The starting design is a 94-residue minibinder modelled against a putative beta-lactamase from Arthrobacter globiformis.

Target: MLNAIRNQRIHDYAAALGIPCNRPLNELSPAETATLLYLLRTGQLISTAHANQLLSYMQHTNYETLIPAAVPPAVAVFHKYGLLNGYLHDASILAGGPRAYAFVVYTLGKSIADIPAQTRVIHELTHAVVEKLF

Starting design: MRLRRDAAARVRSPDGRYPGSAAARRRDGRTVFVALQLYDRPDGRPRIPAAAILSDSDDAPERLVELLDDLIERARHPPVRRALREVRDAVREL

Predicted complex (target, then binder):
Amino acid sequence: MLNAIRNQRIHDYAAALGIPCNRPLNELSPAETATLLYLLRTGQLISTAHANQLLSYMQHTNYETLIPAAVPPAVAVFHKYGLLNGYLHDASILAGGPRAYAFVVYTLGKSIADIPAQTRVIHELTHAVVEKLF
Amino acid sequence: MRLRRDAAARVRSPDGRYPGSAAARRRDGRTVFVALQLYDRPDGRPRIPAAAILSDSDDAPERLVELLDDLIERARHPPVRRALREVRDAVREL
Repeated sequence: MLNAIRNQRIHDYAAALGIPCNRPLNELSPAETATLLYLLRTGQLISTAHANQLLSYMQHTNYETLIPAAVPPAVAVFHKYGLLNGYLHDASILAGGPRAYAFVVYTLGKSIADIPAQTRVIHELTHAVVEKLF
Repeated sequence: MRLRRDAAARVRSPDGRYPGSAAARRRDGRTVFVALQLYDRPDGRPRIPAAAILSDSDDAPERLVELLDDLIERARHPPVRRALREVRDAVREL
């Protein structure tokens, strides 16, 4: 129920703000996804109460091996991963001290045999992001 | 209200089949946005289709320049390095 409400409201707000996006959430570009996460985080997408509830579901998820695995405990991670049609992606908000970033990464592989390499790419980029941005 | 600044670079894979791009811009005079759609990674398979970073933190432009400098230093392919430099230079002007 909360995910269905979140998806409907995100599409409605993206359209109202003129952000280019496909109707299905899983077809958004990294740029569109990062913009929606930023609007969610800053209270510009839905009420603060609903945003906080949704963000709480994006912590301690059932798949923590991508962005969260490369982030130190001092930086809070809110994220949603995806694996579809060779894409392995993670979409996140990273927050620590006075700084917060929407950070989204998509990778494309030829087969499931590429998942370890795709994971390494995500880890390497996330390490650089955390090291240089915080 | 500050004028939006956009910069974009086009990157092609070595075989020319997969175009890429990189862009930076500022929205509302505060928000910094960096988008990268690159086919090559410093060490990698598979090809990276895209990444994006967005923030309104006060020092985000300076921090993003530091990140982009690091990625430039690590980039192994000249077209990717050029695209990263173009984006880094654009962020410096934000």

Binder strand 4, from A50 to S55, pairs with the target strand through backbone hydrogen bonds to A102, V104 and Y106. On one side, binder T31, F33, L54 and D56 meet the target helix bearing A31, A34, T35 and Y38. On the other, binder helix 1 lies against the target's C-terminal helix, from L125 to L133. All structures and outcomes here are computed rather than measured, with each replacement's effect inferred from how the predicted interface is rated.

## Variant 1: D56Q

Binder D56, in the loop after strand 4, rests against target Y38 and hydrogen-bonds to it. There is reason to expect that D56Q makes binding much weaker. The variant cannot be placed reliably on the target. A longer, neutral side chain may fit poorly where the short carboxylate meets the tyrosine.

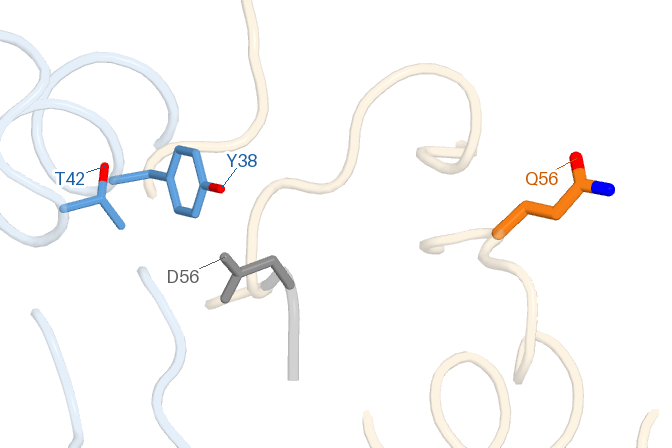
D56Q laid onto the earlier pose near target Y38 and T42, with the old side chain gray, the new one orange and target residues blue. These views use one predicted model apiece and draw its polar contacts as dashes; the discussion ignores those that don't recur across predictions.

## Variant 2: R63L

Binder R63, in helix 1, touches target L133 and sits near the like charge of target R99. With R63L present, the binder's hold is predicted to loosen sharply. No dependable complex emerges. Arginine's reach and polar tip may be worth more here than relief from the repulsion.

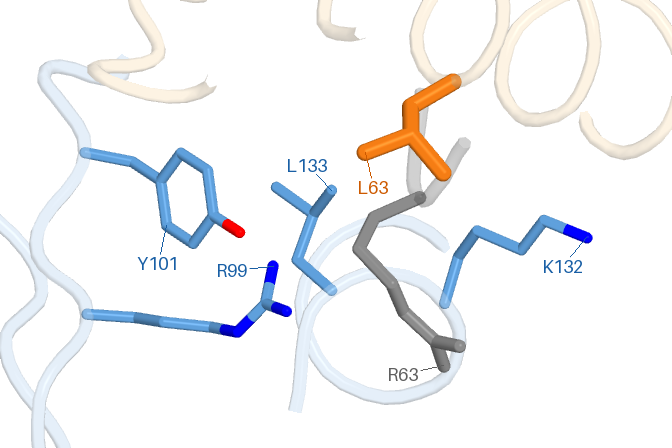
R63L with target R99, Y101, K132 and L133.

## Variant 3: S55Q

Binder S55 ends strand 4, hydrogen-bonding to the backbone of target A100 and lying against target Y101. Variant S55Q is modelled as a severely compromised binder. Its position on the target is uncertain. Glutamine is probably too long to make serine's close approach to the backbone.

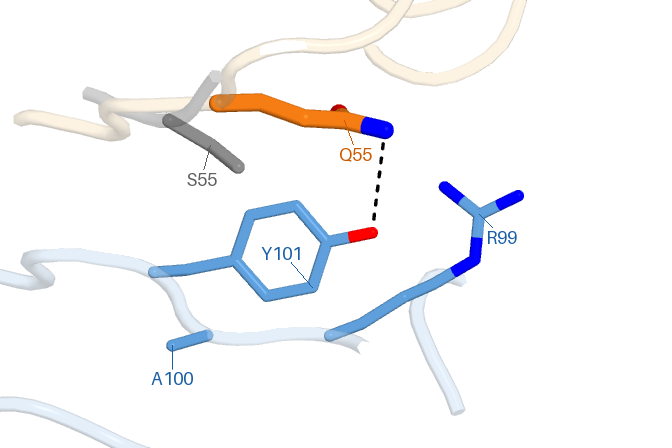
S55Q with target R99, A100 and Y101.

## Variant 4: L54I

Binder L54, in strand 4, contacts target A34, T35 and Y38, and its backbone pairs with target A102. The L54I mutant is expected to bind more avidly than the starting design. Isoleucine keeps those partners while the binder moves somewhat: its T31 now leans on target Y38, and its A51 leaves target V105. Beta-branched residues favor strands, so isoleucine may steady the pairing while remaining hydrophobic. L54I becomes the current lead.

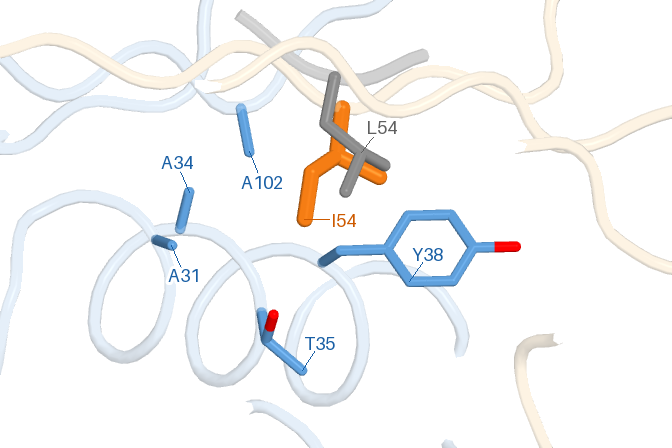
L54I with target A31, A34, T35, Y38 and A102.

## Variant 5: S57M

In the current lead, binder loop residue S57 touches target R99 and hydrogen-bonds to the backbone of target A100. The prediction is that S57M makes binding much weaker. The binder sits differently, with methionine among target L37, Y38, R41, I93, A100, Y101 and A102. Burying this large side chain apparently comes at the expense of the original fit.

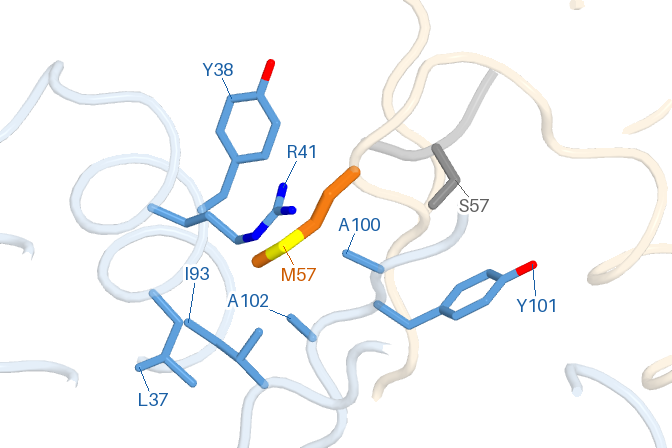
S57M, with the old binder laid onto the new pose, among target L37, Y38, R41, I93, A100, Y101 and A102.

## Variant 6: S55N

Binder S55 still bonds to the target A100 backbone beside Y101. With S55N in place, the hold on the target is expected to loosen greatly. Modelling yields no trustworthy arrangement. Asparagine is shorter than glutamine and can donate a hydrogen bond, so polarity alone seems insufficient here.

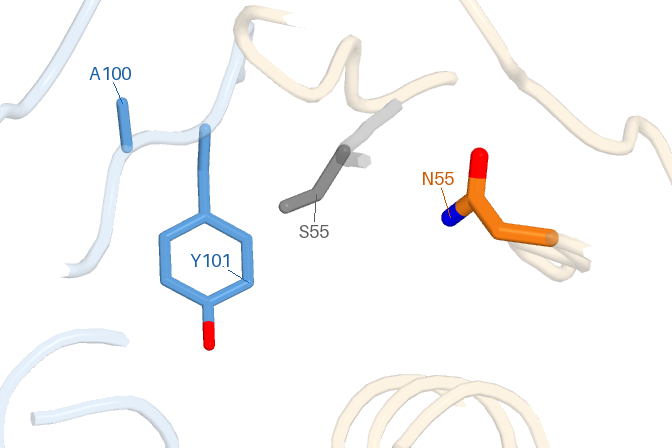
S55N laid onto the earlier pose beside target A100 and Y101.

## Variant 7: E66A

Binder E66, in helix 1, only grazes target K132. Variant E66A behaves in the prediction as roughly equivalent to the current lead. Alanine also just brushes K132, and binder A51 regains target V105. The glutamate's charge seems to add little at this edge. The replacement is not carried forward.

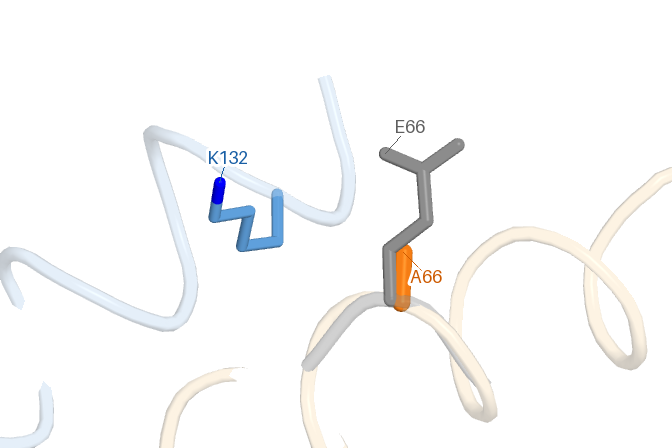
E66A beside target K132.

## Variant 8: S55V

Valine takes the place of binder S55, the neighbor of target A100 and Y101. The S55V mutant is predicted to bind far less avidly than the current lead. It finds no well-defined seat on the target. Like glutamine and asparagine, valine is larger than serine and lacks its hydroxyl, and either difference could be responsible.

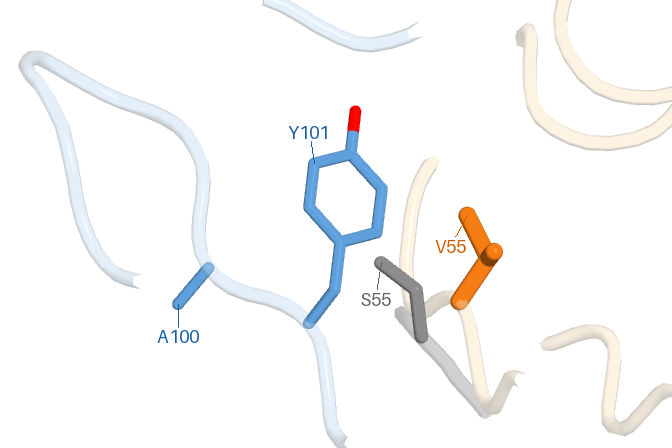
S55V beside target A100 and Y101.

## Variant 9: D56G

In the current lead, binder D56 lies against target Y38. There is reason to expect that D56G weakens binding greatly. The binder adopts another orientation, with glycine only skimming target A100 and Y101. Taken with D56Q, this suggests that aspartate's particular size and charge help seat the loop against Y38.

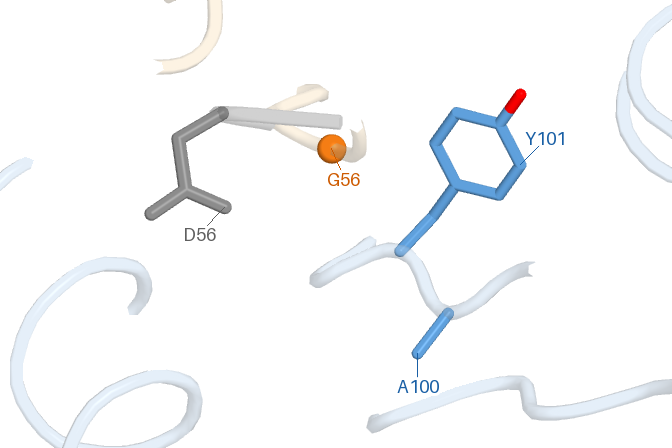
D56G, with the old binder laid onto the new pose, near target A100 and Y101.

## Variant 10: R47L

Binder R47, in the loop before strand 4, has no persistent target partner in the current lead. Provided R47L is present, the binder's hold is predicted to tighten greatly. Leucine has no lasting partner either. Binder A51 regains target V105, while binder L71 leaves target L125. These contacts do not explain the gain, though an effect on the loop's shape is possible. L54I/R47L becomes the current lead.

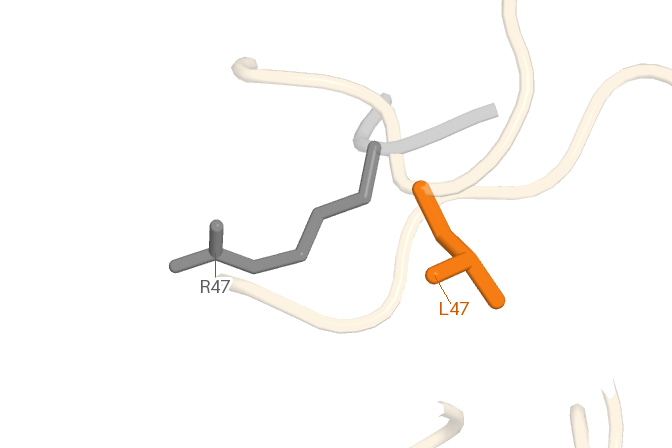
R47L, with no target residue close enough to be drawn.

## Variant 11: A50R

Binder A50 opens strand 4, pairing through its backbone with target Y106. Variant A50R is modelled as a compromised binder relative to the current lead. Arginine keeps the pairing and adds contact with target P30 and Y106. A long, charged side chain may be awkward to accommodate between these rings.

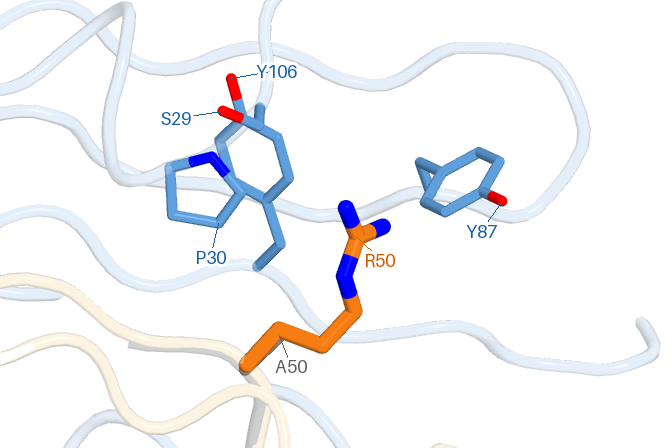
A50R with target S29, P30, Y87 and Y106.

## Variant 12: P42M

Binder P42 lies in a loop without regular target contact. The P42M mutant should, by prediction, bind far less avidly than the current lead. Methionine glances against target K110 and the binder shifts, bringing its R25, D59 and L71 against target L17, R99 and L125, respectively. Losing proline's rigidity may outweigh these additions.

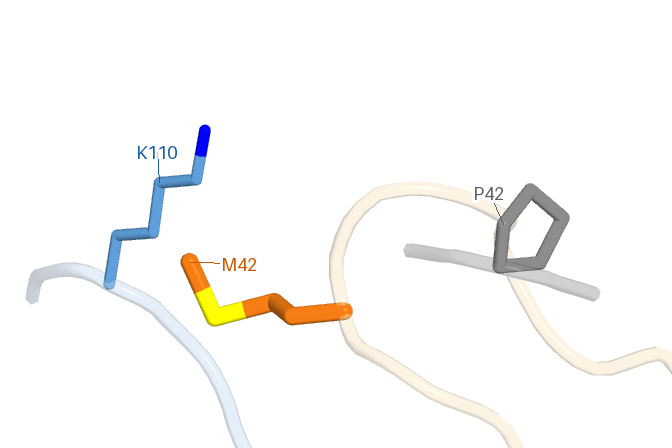
P42M, with the old binder laid onto the new pose, near target K110.

## Variant 13: Y18R

Binder Y18 is another loop residue with no stable target partner. Y18R is expected to make binding much weaker. Arginine also stays clear, but the binder is displaced: its P49 loses target T107, while its S57 and L71 gain target R99 and L125. The tyrosine may support the binder's own fold.

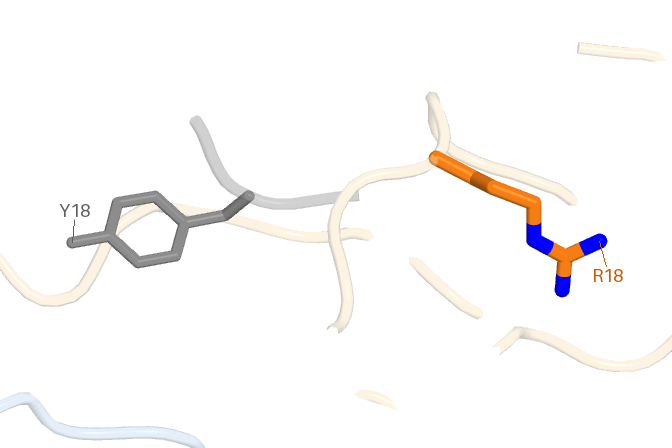
Y18R, with the old binder laid onto the new pose and no target residue close enough to be drawn.

## Variant 14: A60L

Binder A60, in helix 1, lightly touches target Y101. With A60L present, the modelled hold loosens sharply. Leucine presses on Y101 and the binder moves. Its P46 reaches target K110 and its L47 target A117 and Q118, but its T31 and F33 lose target Y38 and A31. The added bulk probably levers strand 3 off that target helix.

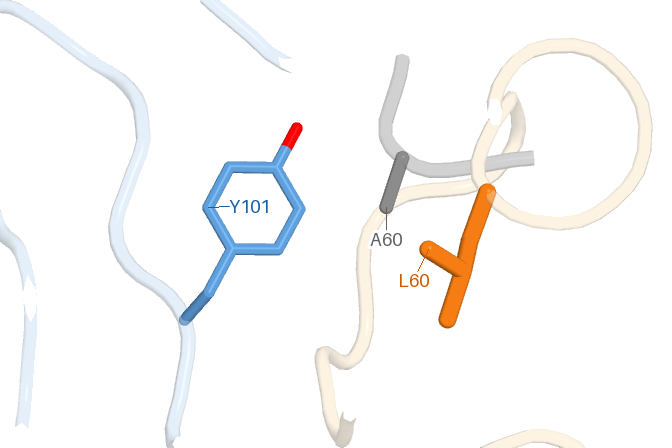
A60L beside target Y101.

## Variant 15: I48L

Binder I48, in the loop before strand 4, makes faint contact with target L125. Variant I48L is predicted to be a badly compromised binder. Leucine keeps no regular target contact. Binder P49 loses target T107 and binder A51 loses target V105, although binder L71 regains target L125. Isoleucine's branching may help position the entry to the strand.

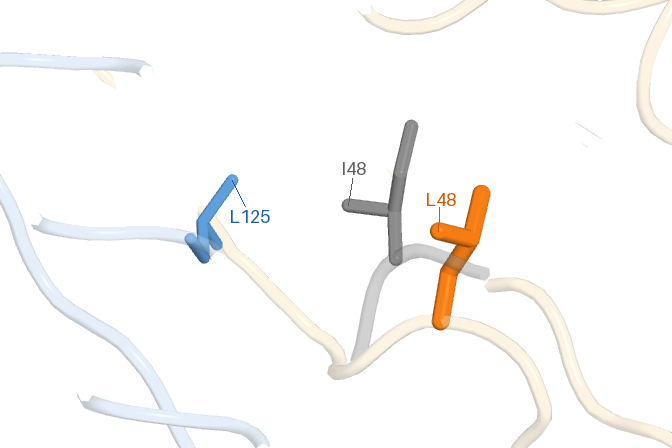
I48L near target L125.

## Variant 16: P49V

Binder P49, just before strand 4, nestles among target V105, T107, V121 and L125. The P49V mutant is expected to bind far less avidly than the current lead. Valine retains only T107 and V121. As the binder shifts, its L47 and I48 reach target Q118 and L108, and its R63 loses a hydrogen bond to the target K132 backbone. Proline's ring likely both fills this hollow and fixes the loop.

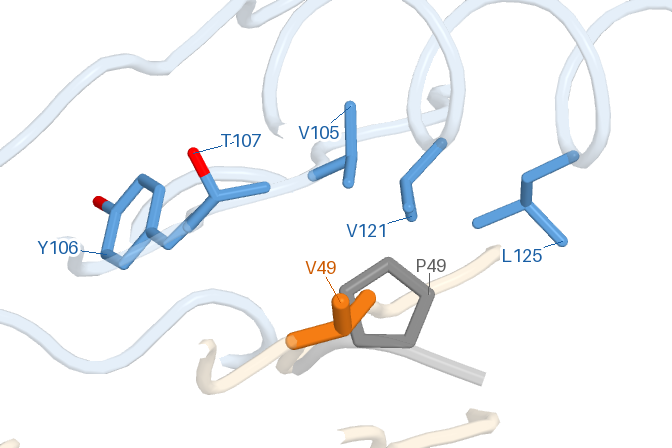
P49V with target V105, Y106, T107, V121 and L125.

## Variant 17: A83L

Binder A83, in helix 2, has no consistent contact with the target. The expectation is that A83L makes binding much weaker. Leucine has none either, yet binder P49 loses target T107 and binder L71 regains target L125. The contacts give no direct explanation, but crowding within the binder is plausible.

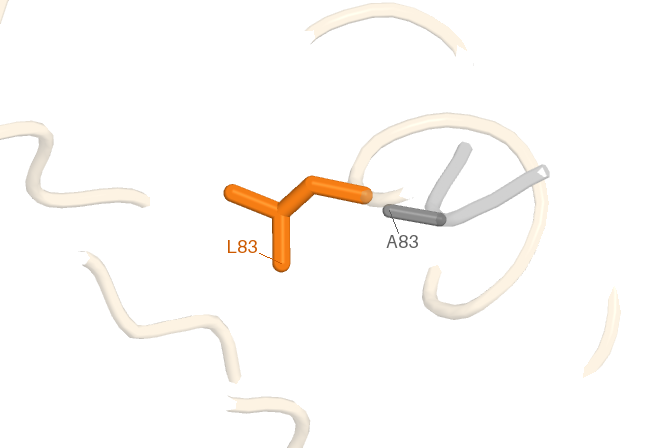
A83L, with no target residue close enough to be drawn.

## What the predictions favor

The best design overall is R47L/L54I, predicted to bind far better than the start, with a confidently modelled interface.

Final design: MRLRRDAAARVRSPDGRYPGSAAARRRDGRTVFVALQLYDRPDGRPLIPAAAIISDSDDAPERLVELLDDLIERARHPPVRRALREVRDAVREL

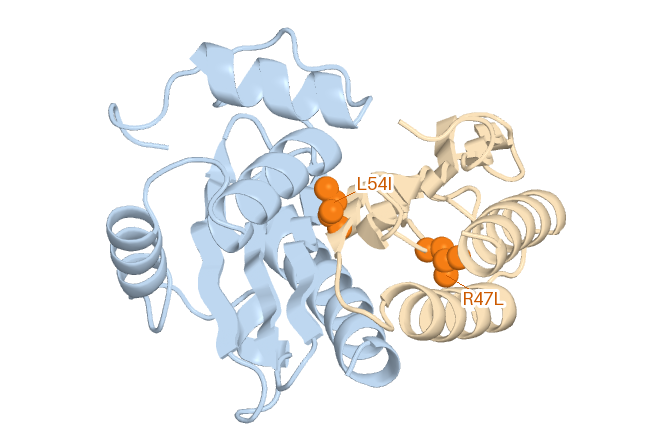
The whole final complex, target pale blue and binder pale orange, with the side chains that differ from the start as orange spheres.

The predictions favor a binder strand paired with target A102, V104 and Y106 and flanked by hydrophobic contacts. Binder I53 and L67 meet the target surface around F103, V129 and L133, though neither was varied. At binder position 54, beta-branched isoleucine is preferred to leucine against target A34, T35 and Y38.

The strand's ends appear exacting. At its entry, the models favor binder I48, P49 in the hollow by target V105 and V121, and alanine over arginine at 50. At its exit, they favor short polar side chains: binder S55 and S57 at the target A100 backbone, and D56 against target Y38. In helix 1, binder position 60 does best kept small, and R63 is preferred to leucine despite nearby target R99, while position 66 tolerates alanine.

The predictions argue against adding bulk simply to gain contacts, as S57M, A50R and A60L show. They also warn against treating residues outside the interface as free to change: leucine is favored at binder position 47, but binder Y18, P42 and A83 each fare much better than the replacement tried.